The nanobody covered a patch of the cyanophage baseplate Pam3 plug gp18 domain-containing protein from Mannheimia where strands meet the neighbouring loops and the N-terminus. The strands presented aliphatic and aromatic side chains beside an arginine, while the loops offered a mix of nonpolar, polar and acidic groups. Every structure and binding outcome described here came from computation, and none from measurement.

Target sequence: MDLYHIPLKAVANQRVHCQIEGQELEITLHTRLDNRLYISLKCNKQPIVYNRICQNLTPLIDVDYLPIKGVLFFRDSQGNQDPDYKELGKRYRLYWGG

Starting nanobody: EVQLVESGGGVVQPGGSLRLSCAASGSIDNPDIMAWYRQAPGKQRELVALIFFNGFTRSADSVKGRFTISRVNAKDTVYLQMNSLRPEDTALYYCYMRNLPDDPSDKYWGQGTLVTVSS

This is the structural model for those sequences.
């Protein structure tokens, strides 16, 4: 299994487009009033994840109907904390493992 | 160099159970990901199950409800409990461990242990 790092900016809200396993993935990240990071995902313009809280080393896509075999997850490079926007792309990185 | 050593493979009748284990011969210092893969004759190697260091797991649809992955972080050891075995589970089972971030030297594969399910 090889890991692919999905580049992110250290901002409270962003939308990133990428190609994963031949599928168009739209990643929307937003920080809510609880200062927690949330993710919504579209695959080929269809919503597959809506406002899921981002947790360290926790798969973000768990639905079985997708043609996606890999895992999408965050990893804290300095410890065991859930990601927040201030260190996205540095301490908190989004990975695809497939 | 660290080596992964699988054990627990063998011949079993359909409906039977096996427990695979895999331990590192040295220290990997709590691998972020441990997993089991399998490869049947004439087929591509496929992910069977994976487990993160925090205990979160993911399994292939073909084994859900029958196979359980687990790990013991203090021993750098991963297990696969295989219940209700079927002939189509016959394969060479490979252990996999890795750390993050993406250091190529942090990926480890075992040599495999054979599981044969036949009546």
């Amino acid at each position: 299994m090889d890991l692919y790092h999905i580049p992110l900016k250290a901002v409270a809200n962003q939308r990133v487009h990428c190609q994963i396993e031949g599928q168009e993935l739209e990643i929307t990240l937003h920080t809510r009033l609880d200062n927690r990071l949330y993710i919504s995902l579209k695959c080929n313009k269809q919503p597959i994840v809506y406002n899921r809280i981002c947790q360290n080393l926790t798969p973000l896509i768990d639905v079985d109907y997708l043609p996606i075999k890999g895992v999408l997850f965050f990893r804290d490079s300095q410890g065991n904390q859930d990601p927040d926007y201030k260190e996205l792309g540095k301490r908190y990185r989004l990975y695809w493992g497939g | 160099e660290v080596q992964l050593v699988e054990s627990g493979g063998g011949v079993v009748q359909p409906g039977g159970s096996l427990r695979l284990s895999c331990a590192a011969s040295g220290s990997i210092d709590n691998p972020d990901i441990m997993a089991w893969y399998r490869q049947a004759p004439g087929k591509q190697r496929e992910l069977v199950a994976l487990i993160f260091f925090n205990g979160f797991t993911r399994s292939a649809d073909s084994v859900k409800g029958r196979f359980t992955i687990s790990r013991v972080n203090a021993k750098d050891t991963v297990y696969l409990q295989m219940n209700s075995l079927r002939p189509e589970d016959t394969a060479l089972y490979y252990c996999y461990m890795r750390n993050l971030p993406d250091d190529p030297s942090d990926k480890y594969w075992g040599q495999g242990t054979l599981v044969t399910v036949s009546s």

In the starting model, the binder's CDR2 lay across the target's N56–P59 loop and the strand residues V71 and F73. CDR3 covered the target's N-terminus and reached its R75 and Y95, and CDR1 also met R75. This design was the first incumbent, the best so far, and each variant was built on and compared with the incumbent of the time. Residues are numbered sequentially along each chain, not by an antibody scheme.

## Variant 1: F52L and F56L

With two CDR2 mutations, F52L and F56L, the nanobody was predicted to bind far worse. Binder F52 had rested against target L57, P59 and F73, and binder F56 against target T58 and P59. The variant could not be placed reliably on the target, so its contacts were unknown. Leucine is hydrophobic but lacks the broad, flat face that a phenyl ring offers to proline or another aromatic residue. Losing that face may have mattered, though the cost could not be assigned to either position. Neither mutation was kept.

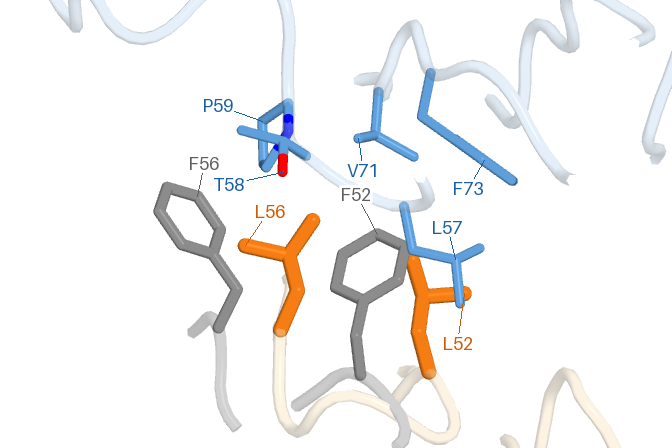
F52L and F56L beside target L57, T58, P59, V71 and F73, with old side chains in gray, new ones in orange and target residues in blue. Only one of the repeated predictions is pictured each time, with dashes for its possible hydrogen bonds; the discussion ignores those that don't recur across predictions.

## Variant 2: D32S and R58T

Pairing D32S in CDR1 with R58T in CDR2 reduced predicted binding. In the incumbent, binder D32 formed a salt bridge with target R75, while binder R58 hydrogen-bonded to the backbone of target G70 and lay against V71. No dependable model of the new complex emerged. Serine and threonine are short and uncharged, so they probably could not reproduce these interactions, and either loss might have been responsible. The starting design stayed.

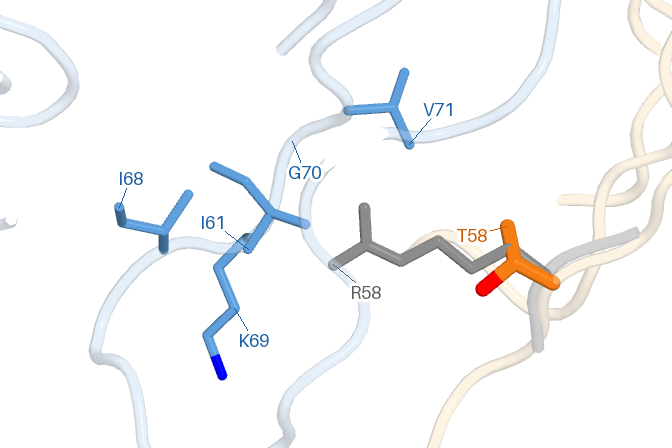
R58T near target I61, I68, K69, G70 and V71, with the variant laid onto the earlier design's pose.

## Variant 3: D32S and D102G

D32S, combined this time with D102G in CDR3, gave what was expected to be a weaker binder. Binder D102 had only grazed target L3, whereas D32 had paired with target R75. The variant's position on the target was uncertain. Removal of the salt bridge was a plausible cause, but glycine could also have made CDR3 more flexible. Both mutations were dropped.

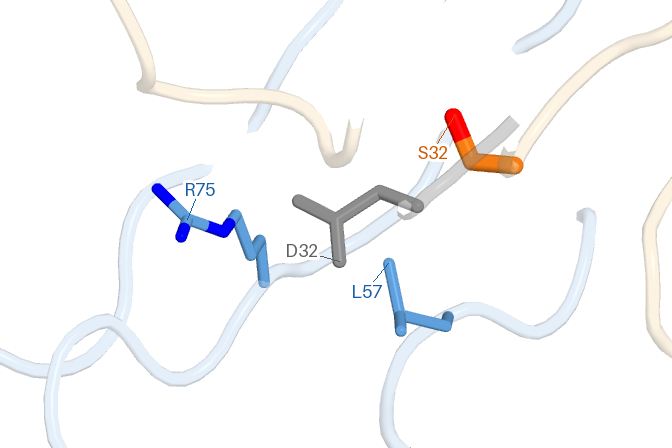
D32S with target L57 and R75.

## Variant 4: Y96K and D102S

Predicted binding was essentially unchanged by the CDR3 mutations Y96K and D102S. Binder Y96 had leaned on target M1 and hydrogen-bonded to its backbone. Neither K96 nor S102 held a consistent contact with the target, but binder I33 now packed against M1. That new contact may have offset the loss of the tyrosine. With no clear gain, the incumbent was retained.

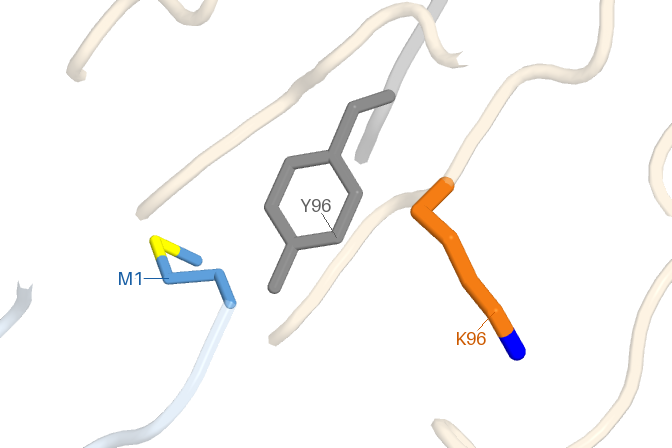
Y96K next to target M1.

## Variant 5: D32N

The single CDR1 mutation D32N was predicted to make binding worse. Asparagine has nearly the shape of aspartate without its negative charge, so it cannot form a salt bridge with target R75. The model was too uncertain to show what it did instead. Because the mutation came alone, the result suggested that the starting interface depended on this charge pair. Binder D32 was left in place.

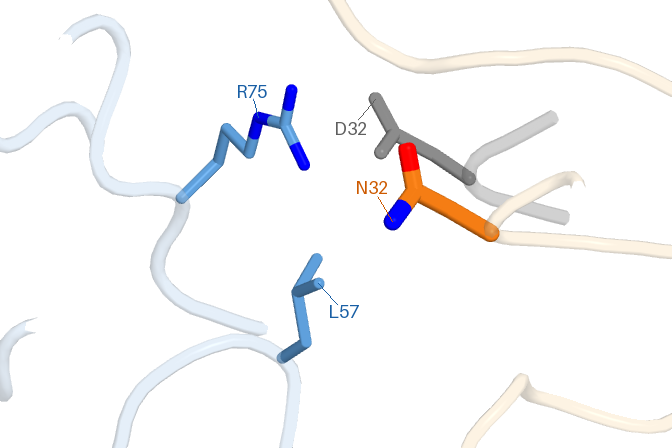
D32N alongside target L57 and R75.

## Variant 6: F53K and R58K

F53K and R58K put two lysines into CDR2, and predicted binding improved. Binder F53 had touched target L57 and N80, and K53 kept only the L57 contact. Binder K58 lay along target G70 and V71 without the arginine's hydrogen bond to the G70 backbone. Elsewhere, binder R98 lost its hydrogen bond to the backbone of target M1.

These changes were mostly losses and did not explain the gain. Lysine can pack through its methylene groups while leaving its charge in water, which may have suited either site. The variant became the incumbent, carrying both mutations forward.

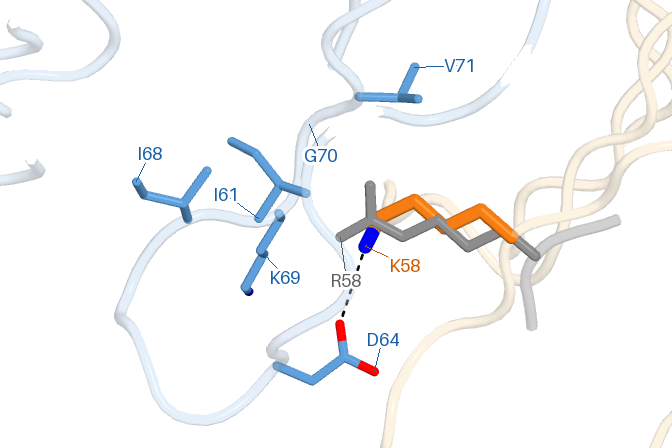
R58K among target I61, D64, I68, K69, G70 and V71.

## Variant 7: F56N

With F56N alone in CDR2, the nanobody was expected to be a far stronger binder. The phenylalanine had packed against target T58 and P59. The asparagine instead formed hydrogen bonds to target T58 and to the backbone of target L57. Binder K58 also gained packing against target P59 and a hydrogen bond to the I61 backbone, and binder R98 recovered its bond to target M1.

This part of the target loop exposed polar groups that a phenyl ring could cover but not satisfy. A small amide probably matched them better and may have let CDR2 settle more closely. F56N joined the incumbent.

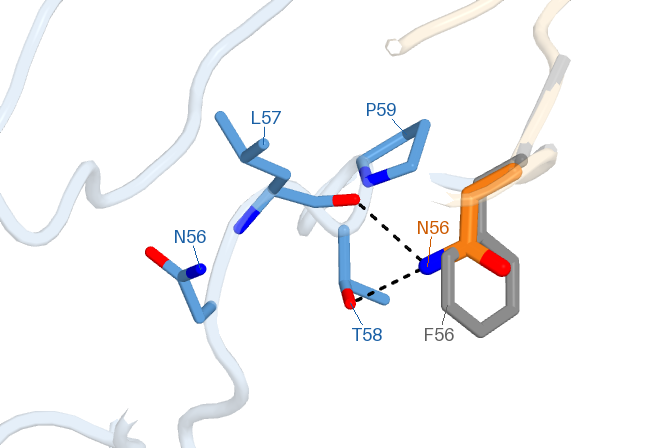
Binder mutation F56N against the target's own N56, L57, T58 and P59.

## Variant 8: D102I

D102I in CDR3 left predicted binding about where it was. The aspartate had barely reached target L3, while the isoleucine packed against target L3, Y4 and Y95. At the same time, the hydrogen bond from binder R98 to the backbone of target M1 disappeared. The two effects may have cancelled, or the extra nonpolar contact may have been worth little. The mutation was not adopted.

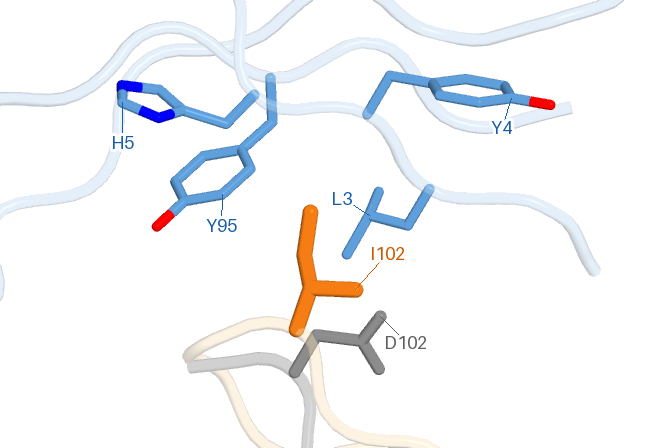
D102I with target L3, Y4, H5 and Y95.

## Variant 9: N56F and L100F

The CDR2 reversion N56F, together with L100F in CDR3, sharply reduced predicted binding. Binder position 56 gave up its hydrogen bonds to target L57 and T58, leaving only packing against T58. Binder F100 touched the same target residues as the leucine had, namely L3, F73, R75 and Y95, but its backbone no longer hydrogen-bonded to R75.

Undoing F56N could have accounted for much of the decline, given variant 7. The bulkier ring at position 100 may have added to it, but its share was unknown. The incumbent stood.

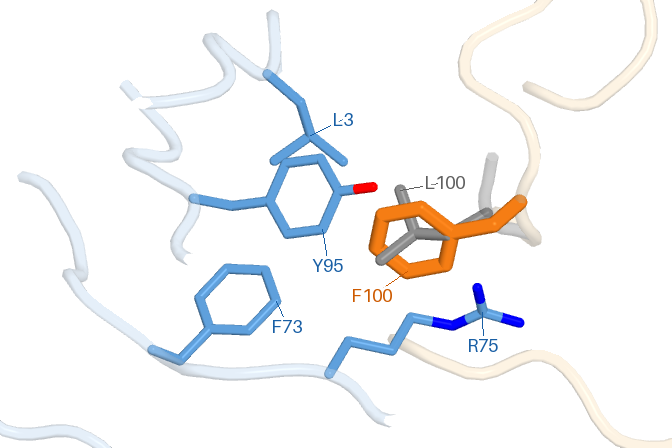
L100F amid target L3, F73, R75 and Y95.

## Variant 10: P101Y

A variant carrying P101Y in CDR3 was predicted to bind about as well as the incumbent. Like the proline, the tyrosine only brushed target R75, so the larger side chain found no new partner. Binder F52 lost contact with target V71, and binder R98 lost its hydrogen bond to target M1, with little apparent cost. Position 101 seemed peripheral in this arrangement, and the proline was kept.

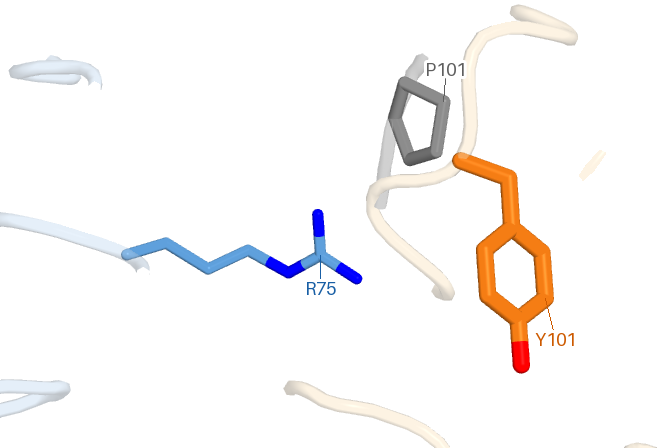
P101Y near target R75.

## Variant 11: K53F and L100F

Combining the CDR2 reversion K53F with L100F in CDR3 produced what was expected to be a much weaker binder. In the incumbent, binder K53 rested on target L57, close to the like charge of target R75. Binder L100 sat among target L3, F73, R75 and Y95, with its backbone hydrogen-bonded to R75. The variant had no trustworthy bound arrangement to compare with these.

Any relief of charge repulsion was evidently outweighed. L100F had now appeared in two large declines, but each time alongside a reversion, so crowding by the ring remained a suspicion. The variant was discarded.

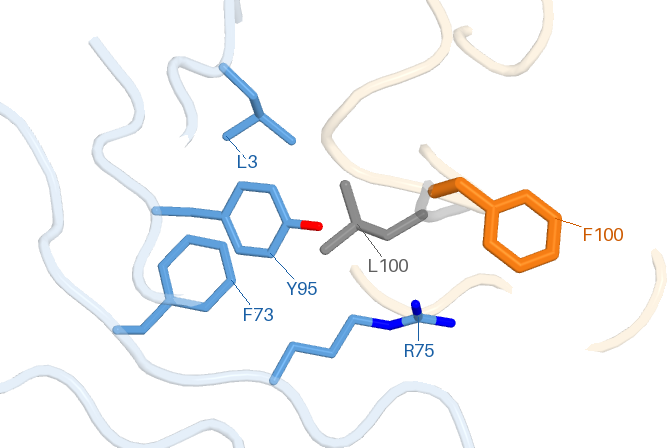
L100F with target L3, F73, R75 and Y95, shown with the variant superimposed on the earlier design's pose.

## Variant 12: D32N and L100I

D32N in CDR1 and L100I in CDR3 together made no appreciable difference to predicted binding. Binder N32 lost the salt bridge and scarcely touched target R75. Binder I100 kept the leucine's packing partners but not its backbone hydrogen bond to R75. Meanwhile, binder K107 gained a salt bridge with target D2, and binder K53 was no longer close to R75.

The contrast with variant 5 showed that the effect of D32N depended on context. The remodelled CDR2 may have made the charge pair less necessary, or the accompanying changes may have compensated. The incumbent kept D32 and L100.

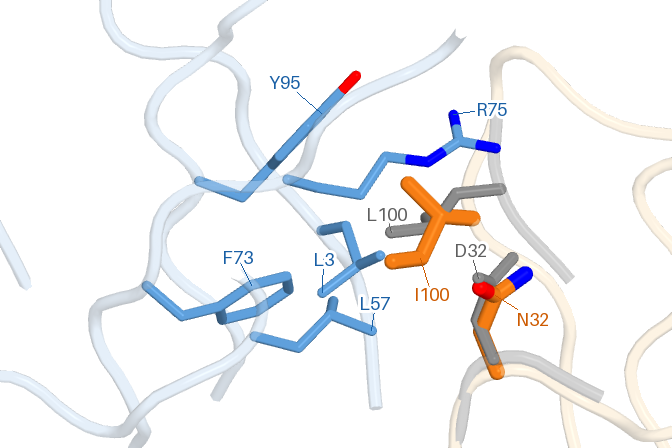
L100I and D32N around target L3, L57, F73, R75 and Y95.

## Variant 13: R98L and K107Q

After the CDR3 mutations R98L and K107Q, the nanobody was predicted to bind better. Binder L98 preserved the arginine's packing against target L3 and gave up its hydrogen bond to the M1 backbone. Binder K107 had lacked a stable partner in the incumbent, and Q107 only skimmed target M1. Further away, framework Y37 of the binder gained a hydrogen bond to the backbone of target G98, and binder F52 added contact with target T58.

Leucine plausibly suited the nonpolar side chains at the target's N-terminus, and shedding positive charge there may also have helped. Neither mutation was tried alone, so the credit belonged to the pair. Both passed into the new incumbent.

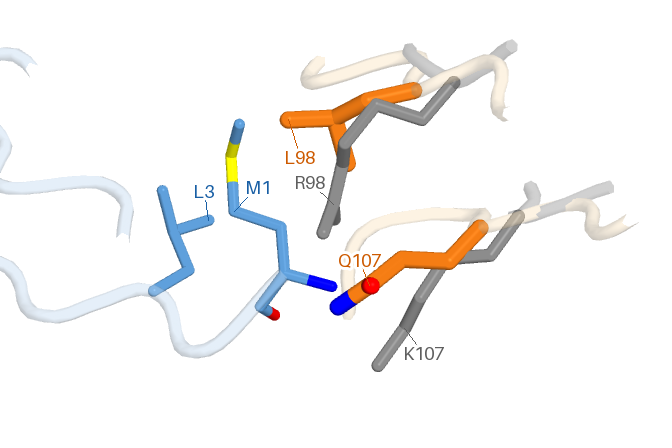
R98L and K107Q beside target M1 and L3.

## Variant 14: S105E

Predicted binding held steady with S105E in CDR3. The serine had made only glancing contact with target L3, and the glutamate had no persistent contact at all. Its charge probably remained in solvent, where it would have little influence on the interface. The incumbent was unchanged.

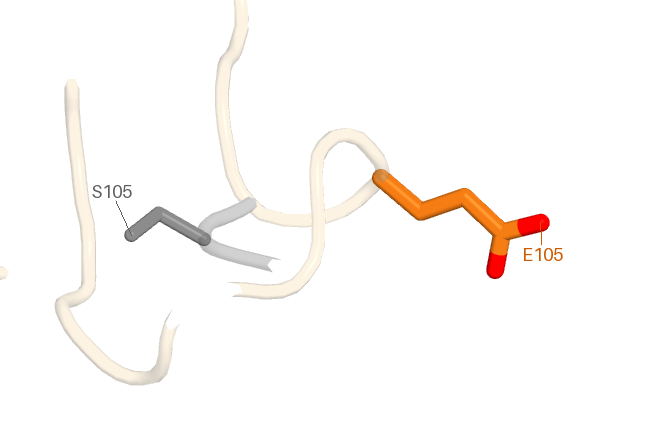
S105E with the old binder laid onto the new pose and no target residue close enough to be drawn.

## Variant 15: L50P and L100A

With L50P in CDR2 and L100A in CDR3, the variant was expected to be about as strong a binder as the incumbent. Binder P50 rested on target V71, as the leucine had. Binder A100 lost the packing against target L3, F73 and Y95 and the hydrogen bond to R75, which it now hardly reached. However, neighbouring binder P101 came to pack against F73 and R75, and binder K64 gained packing against target D64.

Binder D32 no longer packed against target R75, nor binder F52 against target T58, while binder K53 was no longer near the charge of R75. The interface appeared to have rearranged, with P101 partly standing in for the missing leucine. Neither mutation was carried forward.

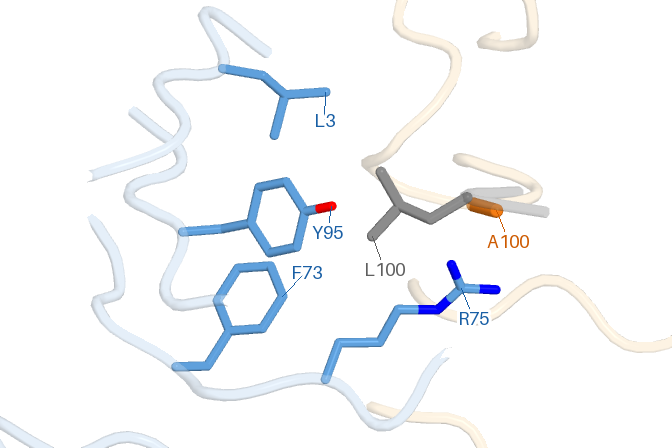
L100A facing target L3, F73, R75 and Y95.

## Variant 16: K53R and T57I

The CDR2 mutations K53R and T57I had little effect on predicted binding. Binder R53 maintained the contact with target L57 and added a hydrogen bond to target N80. Binder I57, like the threonine before it, was only marginally in touch with target P59. The new hydrogen bond may have done little more than replace bonds to water. The incumbent remained.

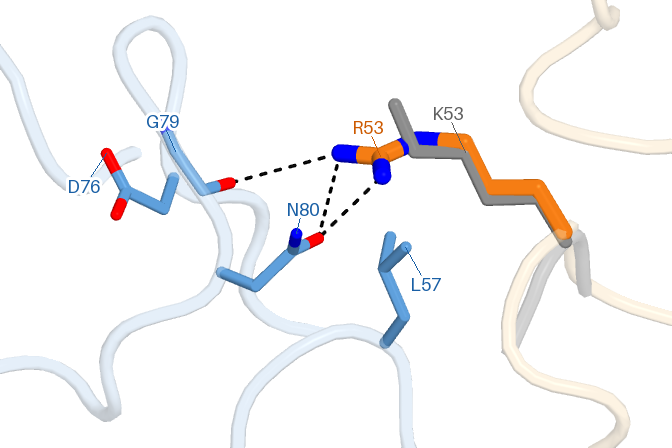
K53R near target L57, D76, G79 and N80.

## The resulting design

The best design overall was variant 13, which carried F53K, F56N, R58K, R98L and K107Q. It was predicted to bind far better than the starting nanobody, and its interface was modelled with confidence.

Final nanobody: EVQLVESGGGVVQPGGSLRLSCAASGSIDNPDIMAWYRQAPGKQRELVALIFKNGNTKSADSVKGRFTISRVNAKDTVYLQMNSLRPEDTALYYCYMLNLPDDPSDQYWGQGTLVTVSS

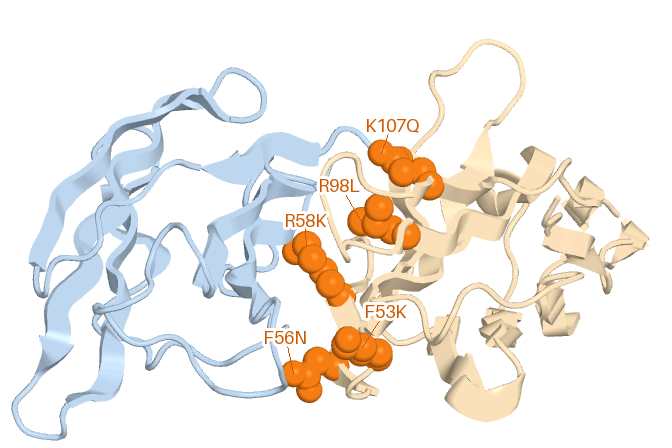
The whole final complex, with the target in pale blue, the binder in pale orange and the side chains that differ from the start as orange spheres.

## What the target wanted from a binder

The predictions favored a CDR2 that combined nonpolar packing with hydrogen bonds to the target loop. Binder F52 spread its ring over target L57, T58, P59, V71 and F73, while binder N54 and N56 bonded to the loop's backbone. A small amide at binder position 56 was the clearest single gain. Lysines at binder positions 53 and 58 were favored as a pair, and arginine was tolerated at 53.

Near the target's N-terminus, the predictions favored uncharged L98 and Q107 together in the binder. An aliphatic side chain at binder position 100 fitted against target L3, F73, R75 and Y95, although alanine was tolerated in a variant where P101 took over some contacts. An acid at binder position 32 complemented target R75, most clearly in the starting design. Added bulk or charge at binder positions 57, 101 and 105 brought no predicted benefit, nor did a hydrophobe at 102.

The predictions argued most directly against phenylalanine at binder position 56. They also gave reason to avoid replacing F52 with leucine, shortening residue 58 to threonine, or placing phenylalanine at 53 or 100, though each of those cautions rested on paired mutations.